# Reshaping a nanobody against a glyoxalase-like protein

Our target was a Glyoxalase/Bleomycin resistance-like N-terminal domain-containing protein from Actinomycetes, possibly a single domain of it: MTTIDHVTLEVADPAAAAGFYASLGLEERVRVRSGAPATGFSGFTLSLVASQPSTVDALVAAAVEAGATVLKPASKSLWGYGGVVTAPDGTIVTFASSSKKDTGPATRQVDDVVLQLGVDDVAASRQFYADHGFTVAKSFGRKYVEFDTGAVTLTLNRRKSLAKVAGVDPDGSDAHGVVIGGADGAFTDPDGFRWES

Our starting binder was a 120-residue nanobody: EVQLVESGGGVVQPGRSLRLSCAASGFTLDDYVMHWVRQAPGKGLEWIGWIEAGGYTKYNPSLKSLVTISRDDSTNTLYLQMNSLRAEDTAIYYCARSEPILFLYPIDYWGKGTLVTVSS

Structure prediction before any mutation:
Amino acid sequence: MTTIDHVTLEVADPAAAAGFYASLGLEERVRVRSGAPATGFSGFTLSLVASQPSTVDALVAAAVEAGATVLKPASKSLWGYGGVVTAPDGTIVTFASSSKKDTGPATRQVDDVVLQLGVDDVAASRQFYADHGFTVAKSFGRKYVEFDTGAVTLTLNRRKSLAKVAGVDPDGSDAHGVVIGGADGAFTDPDGFRWES
Amino acid sequence: EVQLVESGGGVVQPGRSLRLSCAASGFTLDDYVMHWVRQAPGKGLEWIGWIEAGGYTKYNPSLKSLVTISRDDSTNTLYLQMNSLRAEDTAIYYCARSEPILFLYPIDYWGKGTLVTVSS
């Protein structure tokens, strides 16, 4: 089973970006290095899963205090709660809970870190990752795939759908500004997402 | 064109069971998350639950002992089984479709609804 230990963001100011992710307790799973930022939509989002709405609110507040800009305020849906920010480095970060109700005191506990890739052809990308030893955990036909990848959960999403949920224009460069760590060997997927050992 | 047509509503006595159907056309169920939602008279929308392409379901905790969502991909039909019905279960019942985007499932199509009246 192939796993993801971390993602590395290529950012203009690595010291500032490292500080941001450390303030959210993410320093082990989200790493940074110097690199050219993406132009327009980078083609991916990071999602932080929390257990309840008040923890989502606490995480969003911590992100804003650390320099994030709110893109979509946290709000209720029929079955959950979530919001979207832009990190100071430009990365789109979502915060979500599948619960509408609090069951305990607010914390800042992040239950799952999800790397959501926006791809052109989910079915083709599913096959590509399966051929590279990734195990599908959940699939919705040609729309969405989630893999069992350990510390960082990998998902494949249609690029236009991912951008729409994030509240951004789907257009952007082929340079995504992220490198995914933990696989055996280096490779690049059909949409240009790069992997390192 | 996408259509969702609910059926099986009507008047039912308390304590009885009822199965609602939702016939889908213009798409296949296995590409989407499917939902049941209800609206009692004078109340807001209440989410009942969803079913995913692999058959995995999630329910509103307040309703999970009373309902079961299922689907038949060969007929492209979604079902809601309701048991031990009570007067407070009187509502218009809708099926709905959403994209399978993690954590933010925006509903893009609603059925017209079917009325269930629980009355002695």
């Amino acid at each position: 089973m192939t796993t993801i230990d971390h993602v590395t963001l290529e950012v203009a100011d690595p010291a500032a970006a490292a500080g941001f992710y450390a303030s959210l307790g993410l320093e082990e799973r989200v790493r940074v290095r110097s690199g050219a930022p993406a132009t327009g939509f980078s083609g991916f989002t990071l999602s932080l899963v929390a257990s309840q709405p008040s923890t989502v609110d606490a995480l969003v507040a911590a992100a804003v205090e650390a320099g994030a800009t709110v893109l979509k305020p946290a709000s209720k849906s029929l079955w959950g709660y979530g919001g979207v920010v832009t990190a100071p480095d430009g990365t789109i970060v979502t915060f979500a809970s599948s619960s509408k109700k609090d069951t305990g005191p607010a914390t800042r506990q992040v239950d799952d870190v999800v790397l959501q890739l926006g791809v052109d052809d989910v079915a083709a990308s599913r096959q590509f990752y399966a051929d590279h030893g990734f195990t599908v955990a959940k699939s919705f036909g040609r729309k969405y795939v989630e893999f069992d990848t350990g510390a960082v959960t990998l998902t494949l999403n249609r690029r236009k759908s991912l951008a729409k949920v994030a509240g951004v224009d789907p257009d952007g460069s082929d340079a995504h500004g992220v490198v995914i760590g933990g696989a055996d060997g280096a490779f690049t997927d059909p949409d240009g997402f790069r992997w390192e050992s | 064109e996408v259509q969702l047509v609910e059926s099986g509503g009507g008047v039912v006595q308390p304590g009885r069971s009822l199965r609602l159907s939702c016939a889908a056309s213009g798409f296949t169920l296995d590409d989407y998350v499917m939902h049941w939602v209800r609206q009692a008279p004078g109340k807001g929308l209440e989410w009942i639950g969803w079913i995913e392409a692999g058959g995995y379901t999630k329910y509103n905790p307040s309703l999970k002992s009373l309902v079961t969502i299922s689907r038949d991909d060969s007929t492209n039909t979604l079902y809601l089984q309701m048991n031990s019905l009570r007067a407070e279960d009187t509502a218009i019942y809708y099926c709905a479709r959403s994209e399978p985007i993690l954590f933010l499932y925006p509903i893009d199509y609603w059925g017209k609804g079917t009325l269930v009246t629980v009355s002695s």

The site spanned the face of a sheet, bordered by two loops and a helix. One target loop offered L78 and W79 to the nanobody's tryptophans. The stretch from F140 to K143 met the binding loops CDR1 and CDR2, while CDR3 lay across the strands and against the helix at target S161 and V165. Numbering runs sequentially along each chain, not by an antibody scheme.

All structures and shifts in binding here were predicted, and none was measured. Each design was built from, and compared with, the best one so far, its parent.

## 1. A53P

We began with A53P in CDR2, which ranked better than the starting design. Alanine had rested against target F140, and proline did the same. Its ring may have stiffened the loop or fitted the aromatic surface more closely. This design became the parent.

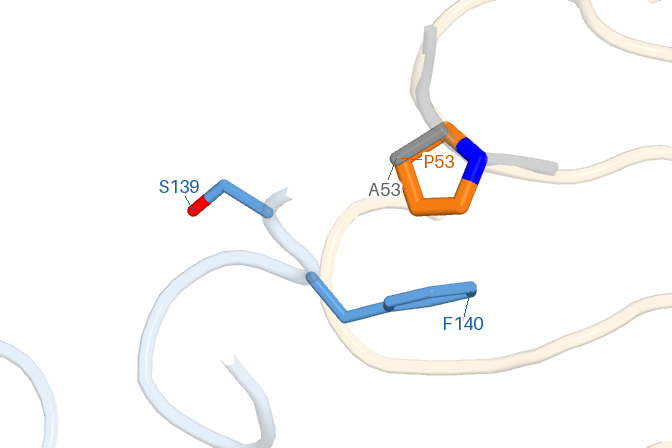
A53P beside target S139 and F140, with the old side chain gray, the new one orange and target residues blue. Only one of the repeated predictions is pictured each time, with dashes for its possible hydrogen bonds; the text follows the consensus of the predictions, so the two can differ.

## 2. P53N/F103D

The pair P53N/F103D ranked worse and was dropped. In the parent, P53 touched target F140, and F103 lay against target V49, A96 and S98. The variant could not be placed reliably. Both changes put polar groups at largely nonpolar contacts, so either could have been responsible.

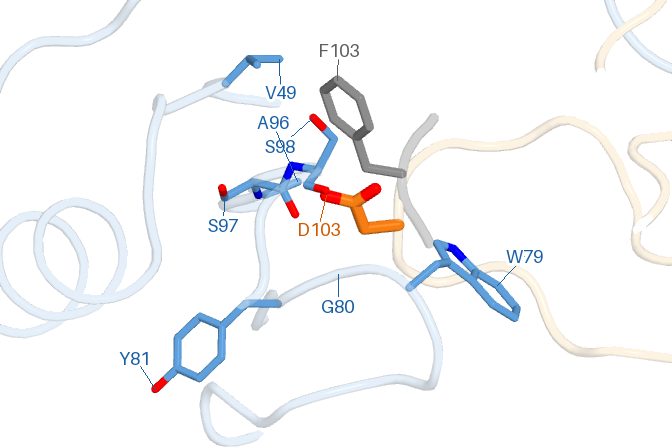
F103D among target V49, W79, A96 and S98.

## 3. E52Q

With E52Q, the design ranked far worse. The parent's glutamate formed a salt bridge with target K138 and leaned on F140, whereas glutamine gave no trustworthy complex. These side chains are nearly the same size, which pointed to the lost negative charge as the likely cause. E52 stayed.

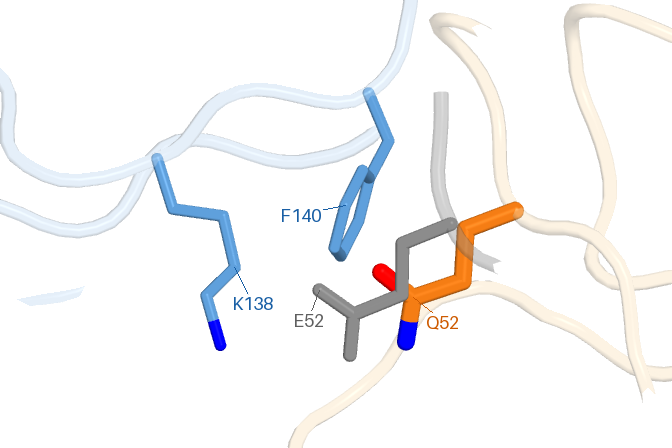
E52Q next to target K138 and F140.

## 4. P106W

Over in CDR3, P106W ranked worse. The proline had no consistent target contact, and the variant's position was uncertain, so contacts did not explain the result. Perhaps proline shaped the loop, or tryptophan was too bulky. The parent was kept.

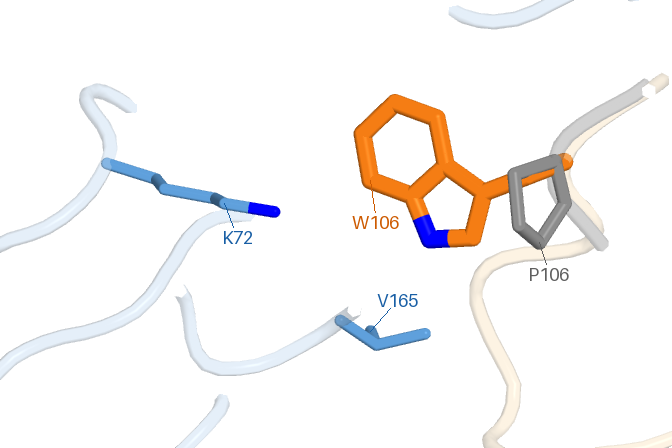
P106W with target K72 and V165.

## 5. V33S

Next came V33S in CDR1, which ranked far worse and was discarded. Valine had sat against target F140, and with serine no dependable arrangement emerged. A small hydroxyl-bearing side chain was plausibly a poor neighbor for that ring, though valine may also have supported the binder's own loops.

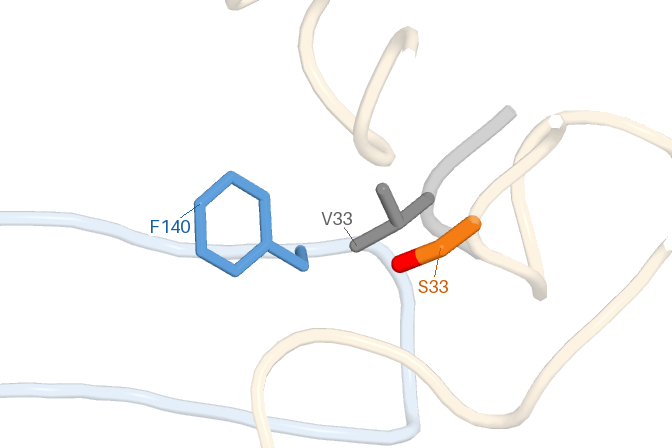
V33S beside target F140.

## 6. D31E

Also in CDR1, D31E ranked better. Aspartate had made a salt bridge with target R142, hydrogen-bonded to its backbone and touched K143. Glutamate gave up the salt bridge, kept the rest and reached target G141. Elsewhere, binder F103 gained a backbone hydrogen bond with target W79. The longer side chain may have let the interface settle more comfortably, and it was carried forward.

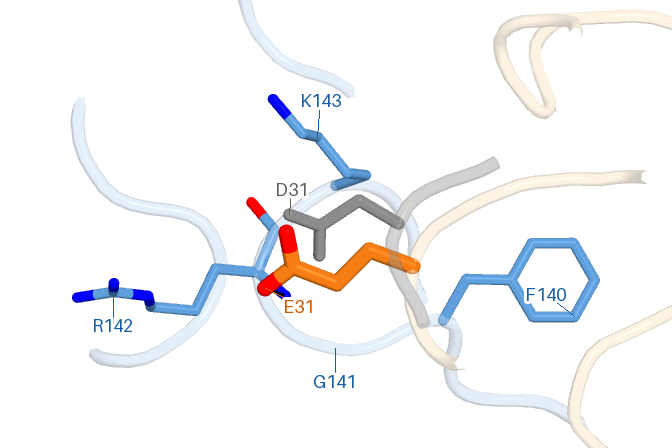
D31E alongside target G141, R142 and K143.

## 7. Y56S/L102K

Together, Y56S/L102K ranked better, and both entered the parent. Position 56 had no lasting target contact before or after. L102 had only grazed target S47 and Q116, but lysine lay along V114 and Y144 and formed a salt bridge with E146. Meanwhile, binder H35, F103 and I107 lost contacts with target W79.

Lysine's hydrocarbon stem and charged tip seemed well suited to a nonpolar patch beside an acid. Still, neither change was tried alone, so the credit remained shared.

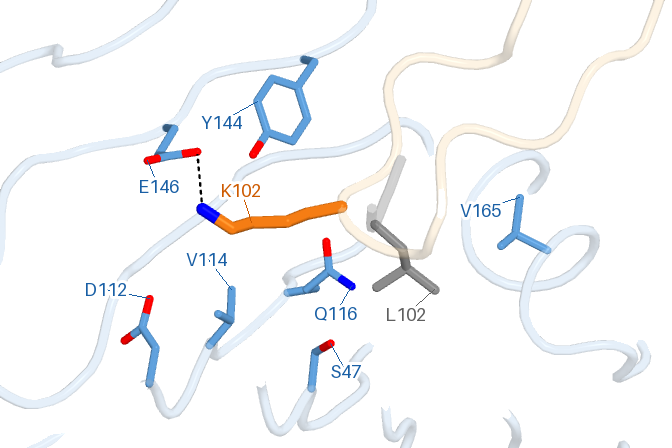
L102K among target V114, Q116, Y144 and E146.

## 8. W50I/E52I

The CDR2 pair W50I/E52I ranked far worse and was set aside. In the parent, W50 met target W79, while E52 engaged target K138 and F140. No reliable complex was obtained. An aromatic ring and a charge had gone at once, and this design could not separate their effects.

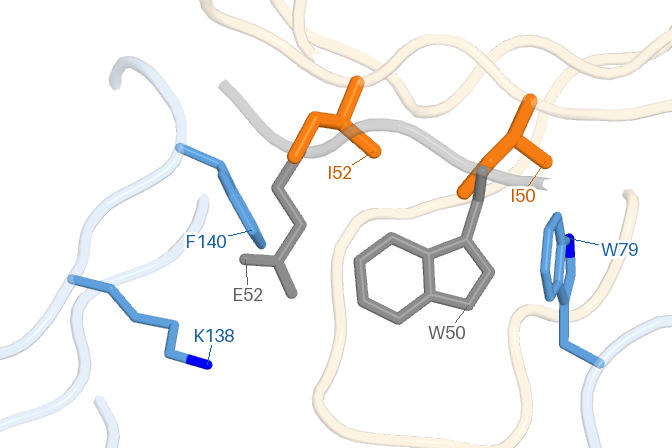
W50I/E52I with target W79, K138 and F140.

## 9. W50I

By itself, W50I also ranked far worse. Isoleucine still touched target W79, so merely keeping a hydrophobic contact was not enough. The broad, flat ring of tryptophan probably offered a fit that a smaller, branched side chain could not reproduce. W50 remained.

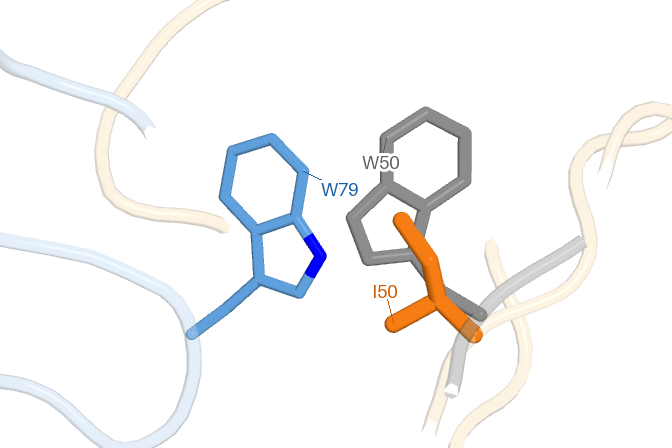
W50I beside target W79.

## 10. E52R

Reversing the charge with E52R gave a design that ranked far worse. The acid that had paired with target K138 beside F140 was gone, and the binder's placement became uncertain. Repulsion from that lysine was a reasonable inference, with arginine's bulk another possibility. The parent stood.

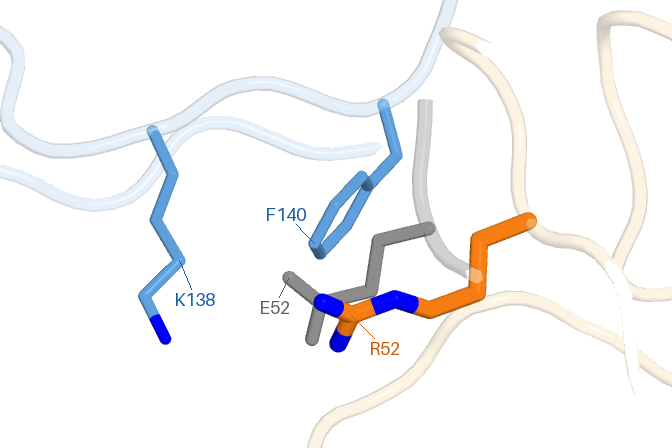
E52R next to target K138 and F140.

## 11. L104V

Back in CDR3, L104V ranked about the same and was not adopted. Leucine had covered target W79, G80, Y81, G82 and A96. Valine touched target V165 instead, and binder W110 lost its contact with target L78. Apparently this part of the loop could rearrange at little cost.

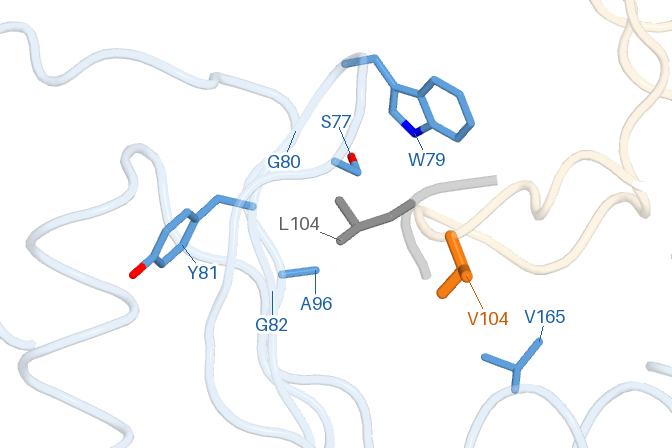
L104V among target W79, Y81, A96 and V165.

## 12. L104S

L104S likewise ranked about level with the parent, which was retained. Serine also traded leucine's contacts for target V165, while binder D30 lost its backbone hydrogen bond with target G141. Since even a small polar residue was tolerated, leucine's broad contact probably contributed less than its extent suggested.

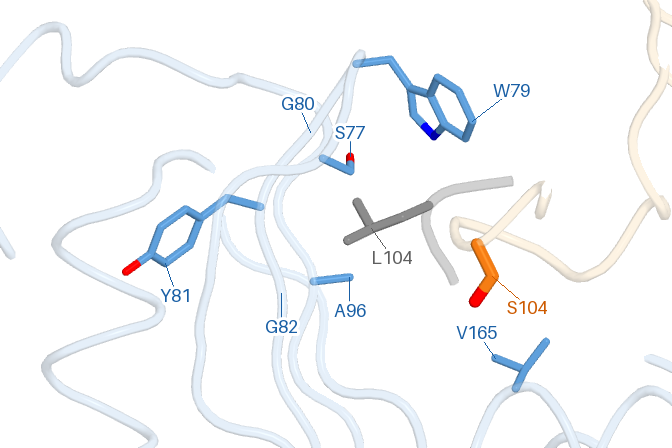
L104S among target W79, Y81, A96 and V165.

## 13. I101V

I101V left the ranking essentially unchanged. Valine preserved the contacts with S161, L162 and V165 on the target helix, and binder H35 and V37 picked up target W79 and L78, respectively. A slightly smaller branched side chain seemed sufficient, but without a gain, I101 stayed.

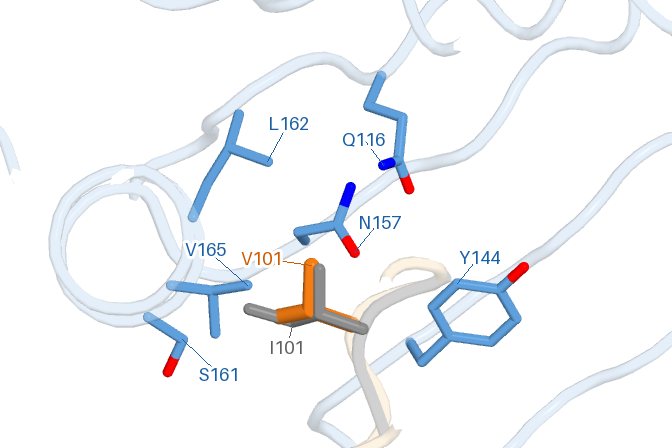
I101V beside target S161, L162 and V165.

## 14. K102L/L104G

The combination K102L/L104G ranked worse and went no further. Leucine at 102 touched target V114 and Q116 but lacked lysine's contacts with Y144 and E146. Glycine at 104 scarcely reached target W79. New contacts from binder V33 to target F140, and binder H35 to target W79, did not compensate.

Given the earlier tolerance at 104, losing lysine was the likelier cause. However, glycine could also have loosened the loop.

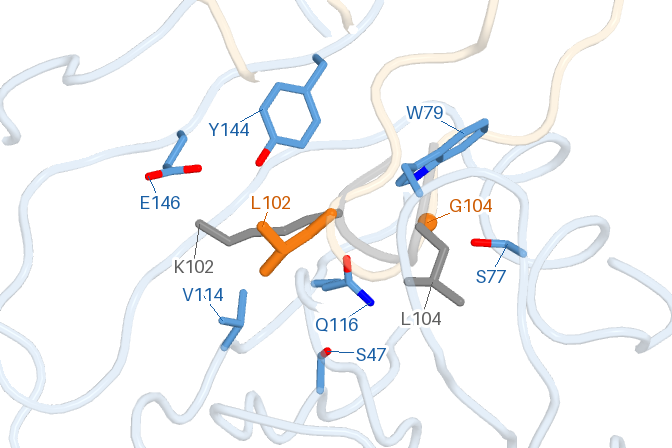
K102L/L104G with target W79, V114, Q116, Y144 and E146.

## 15. E52D

With the shorter acid of E52D, the design ranked better and became the parent. Aspartate stayed against target F140 but no longer formed the salt bridge with K138. Binder K58 gained a contact with target W79, and binder D30 lost its backbone hydrogen bond with target G141.

So the salt bridge itself was dispensable. A reading that fitted every variant at 52 was that negative charge suited this neighborhood, with the shorter side chain perhaps fitting more easily.

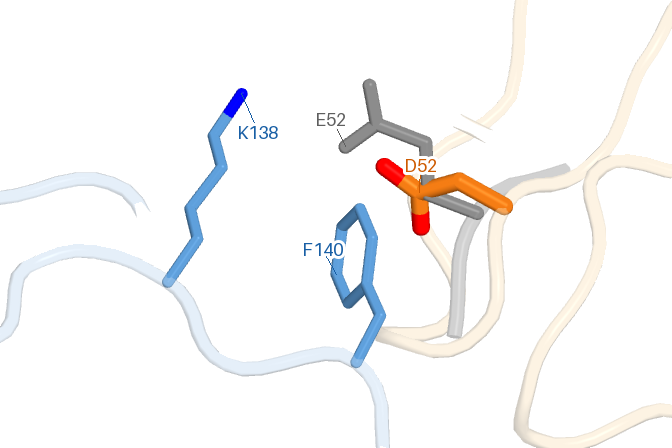
E52D next to target K138 and F140.

## 16. I101Y

I101Y ranked far worse and was rejected. Isoleucine had nestled against target S161, L162 and V165, and the tyrosine variant yielded no convincing complex. Since valine had been tolerated, the space beside the helix probably suited a compact aliphatic group better than a large ring with a polar tip.

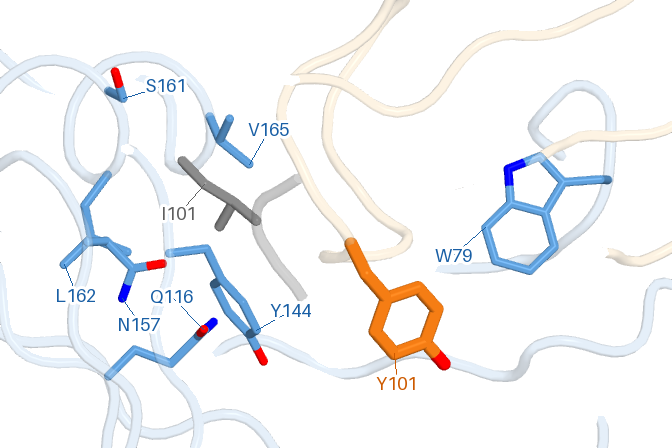
I101Y laid onto the parent's pose, with target S161, L162 and V165.

## What this target asked of a binder

The best design was design 15, carrying D31E/E52D/A53P/Y56S/L102K: EVQLVESGGGVVQPGRSLRLSCAASGFTLDEYVMHWVRQAPGKGLEWIGWIDPGGSTKYNPSLKSLVTISRDDSTNTLYLQMNSLRAEDTAIYYCARSEPIKFLYPIDYWGKGTLVTVSS

It ranked far better than the start, and its interface was predicted with moderate confidence.

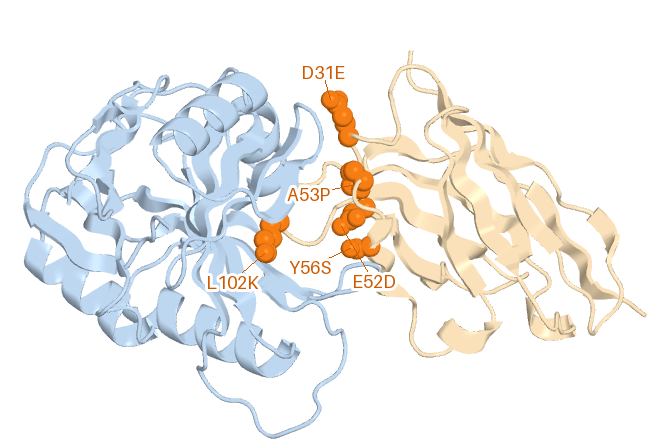
The whole final complex, with the target pale blue, the binder pale orange and side chains that differ from the start as orange spheres.

At target L78 and W79, the predictions favored an aromatic surface, supplied by binder W47, W50, Y105 and W110, although only W50 was varied. Around target F140 to K143, they favored an acid at binder position 52, preferably aspartate, with proline at 53 and glutamate at 31. Valine was preferred to serine at 33, even though it made no steady contact in the final complex.

In CDR3, they favored a compact hydrophobic residue at 101 against the helix. Lysine at 102 near target E146 and phenylalanine at 103 on the sheet had support only from paired changes. Position 104 accepted leucine, valine or serine.

For predicted binding, the changes to avoid were neutralizing or reversing the charge at 52, trading the ring at 50 for isoleucine, and putting bulky aromatics at 101 or 106.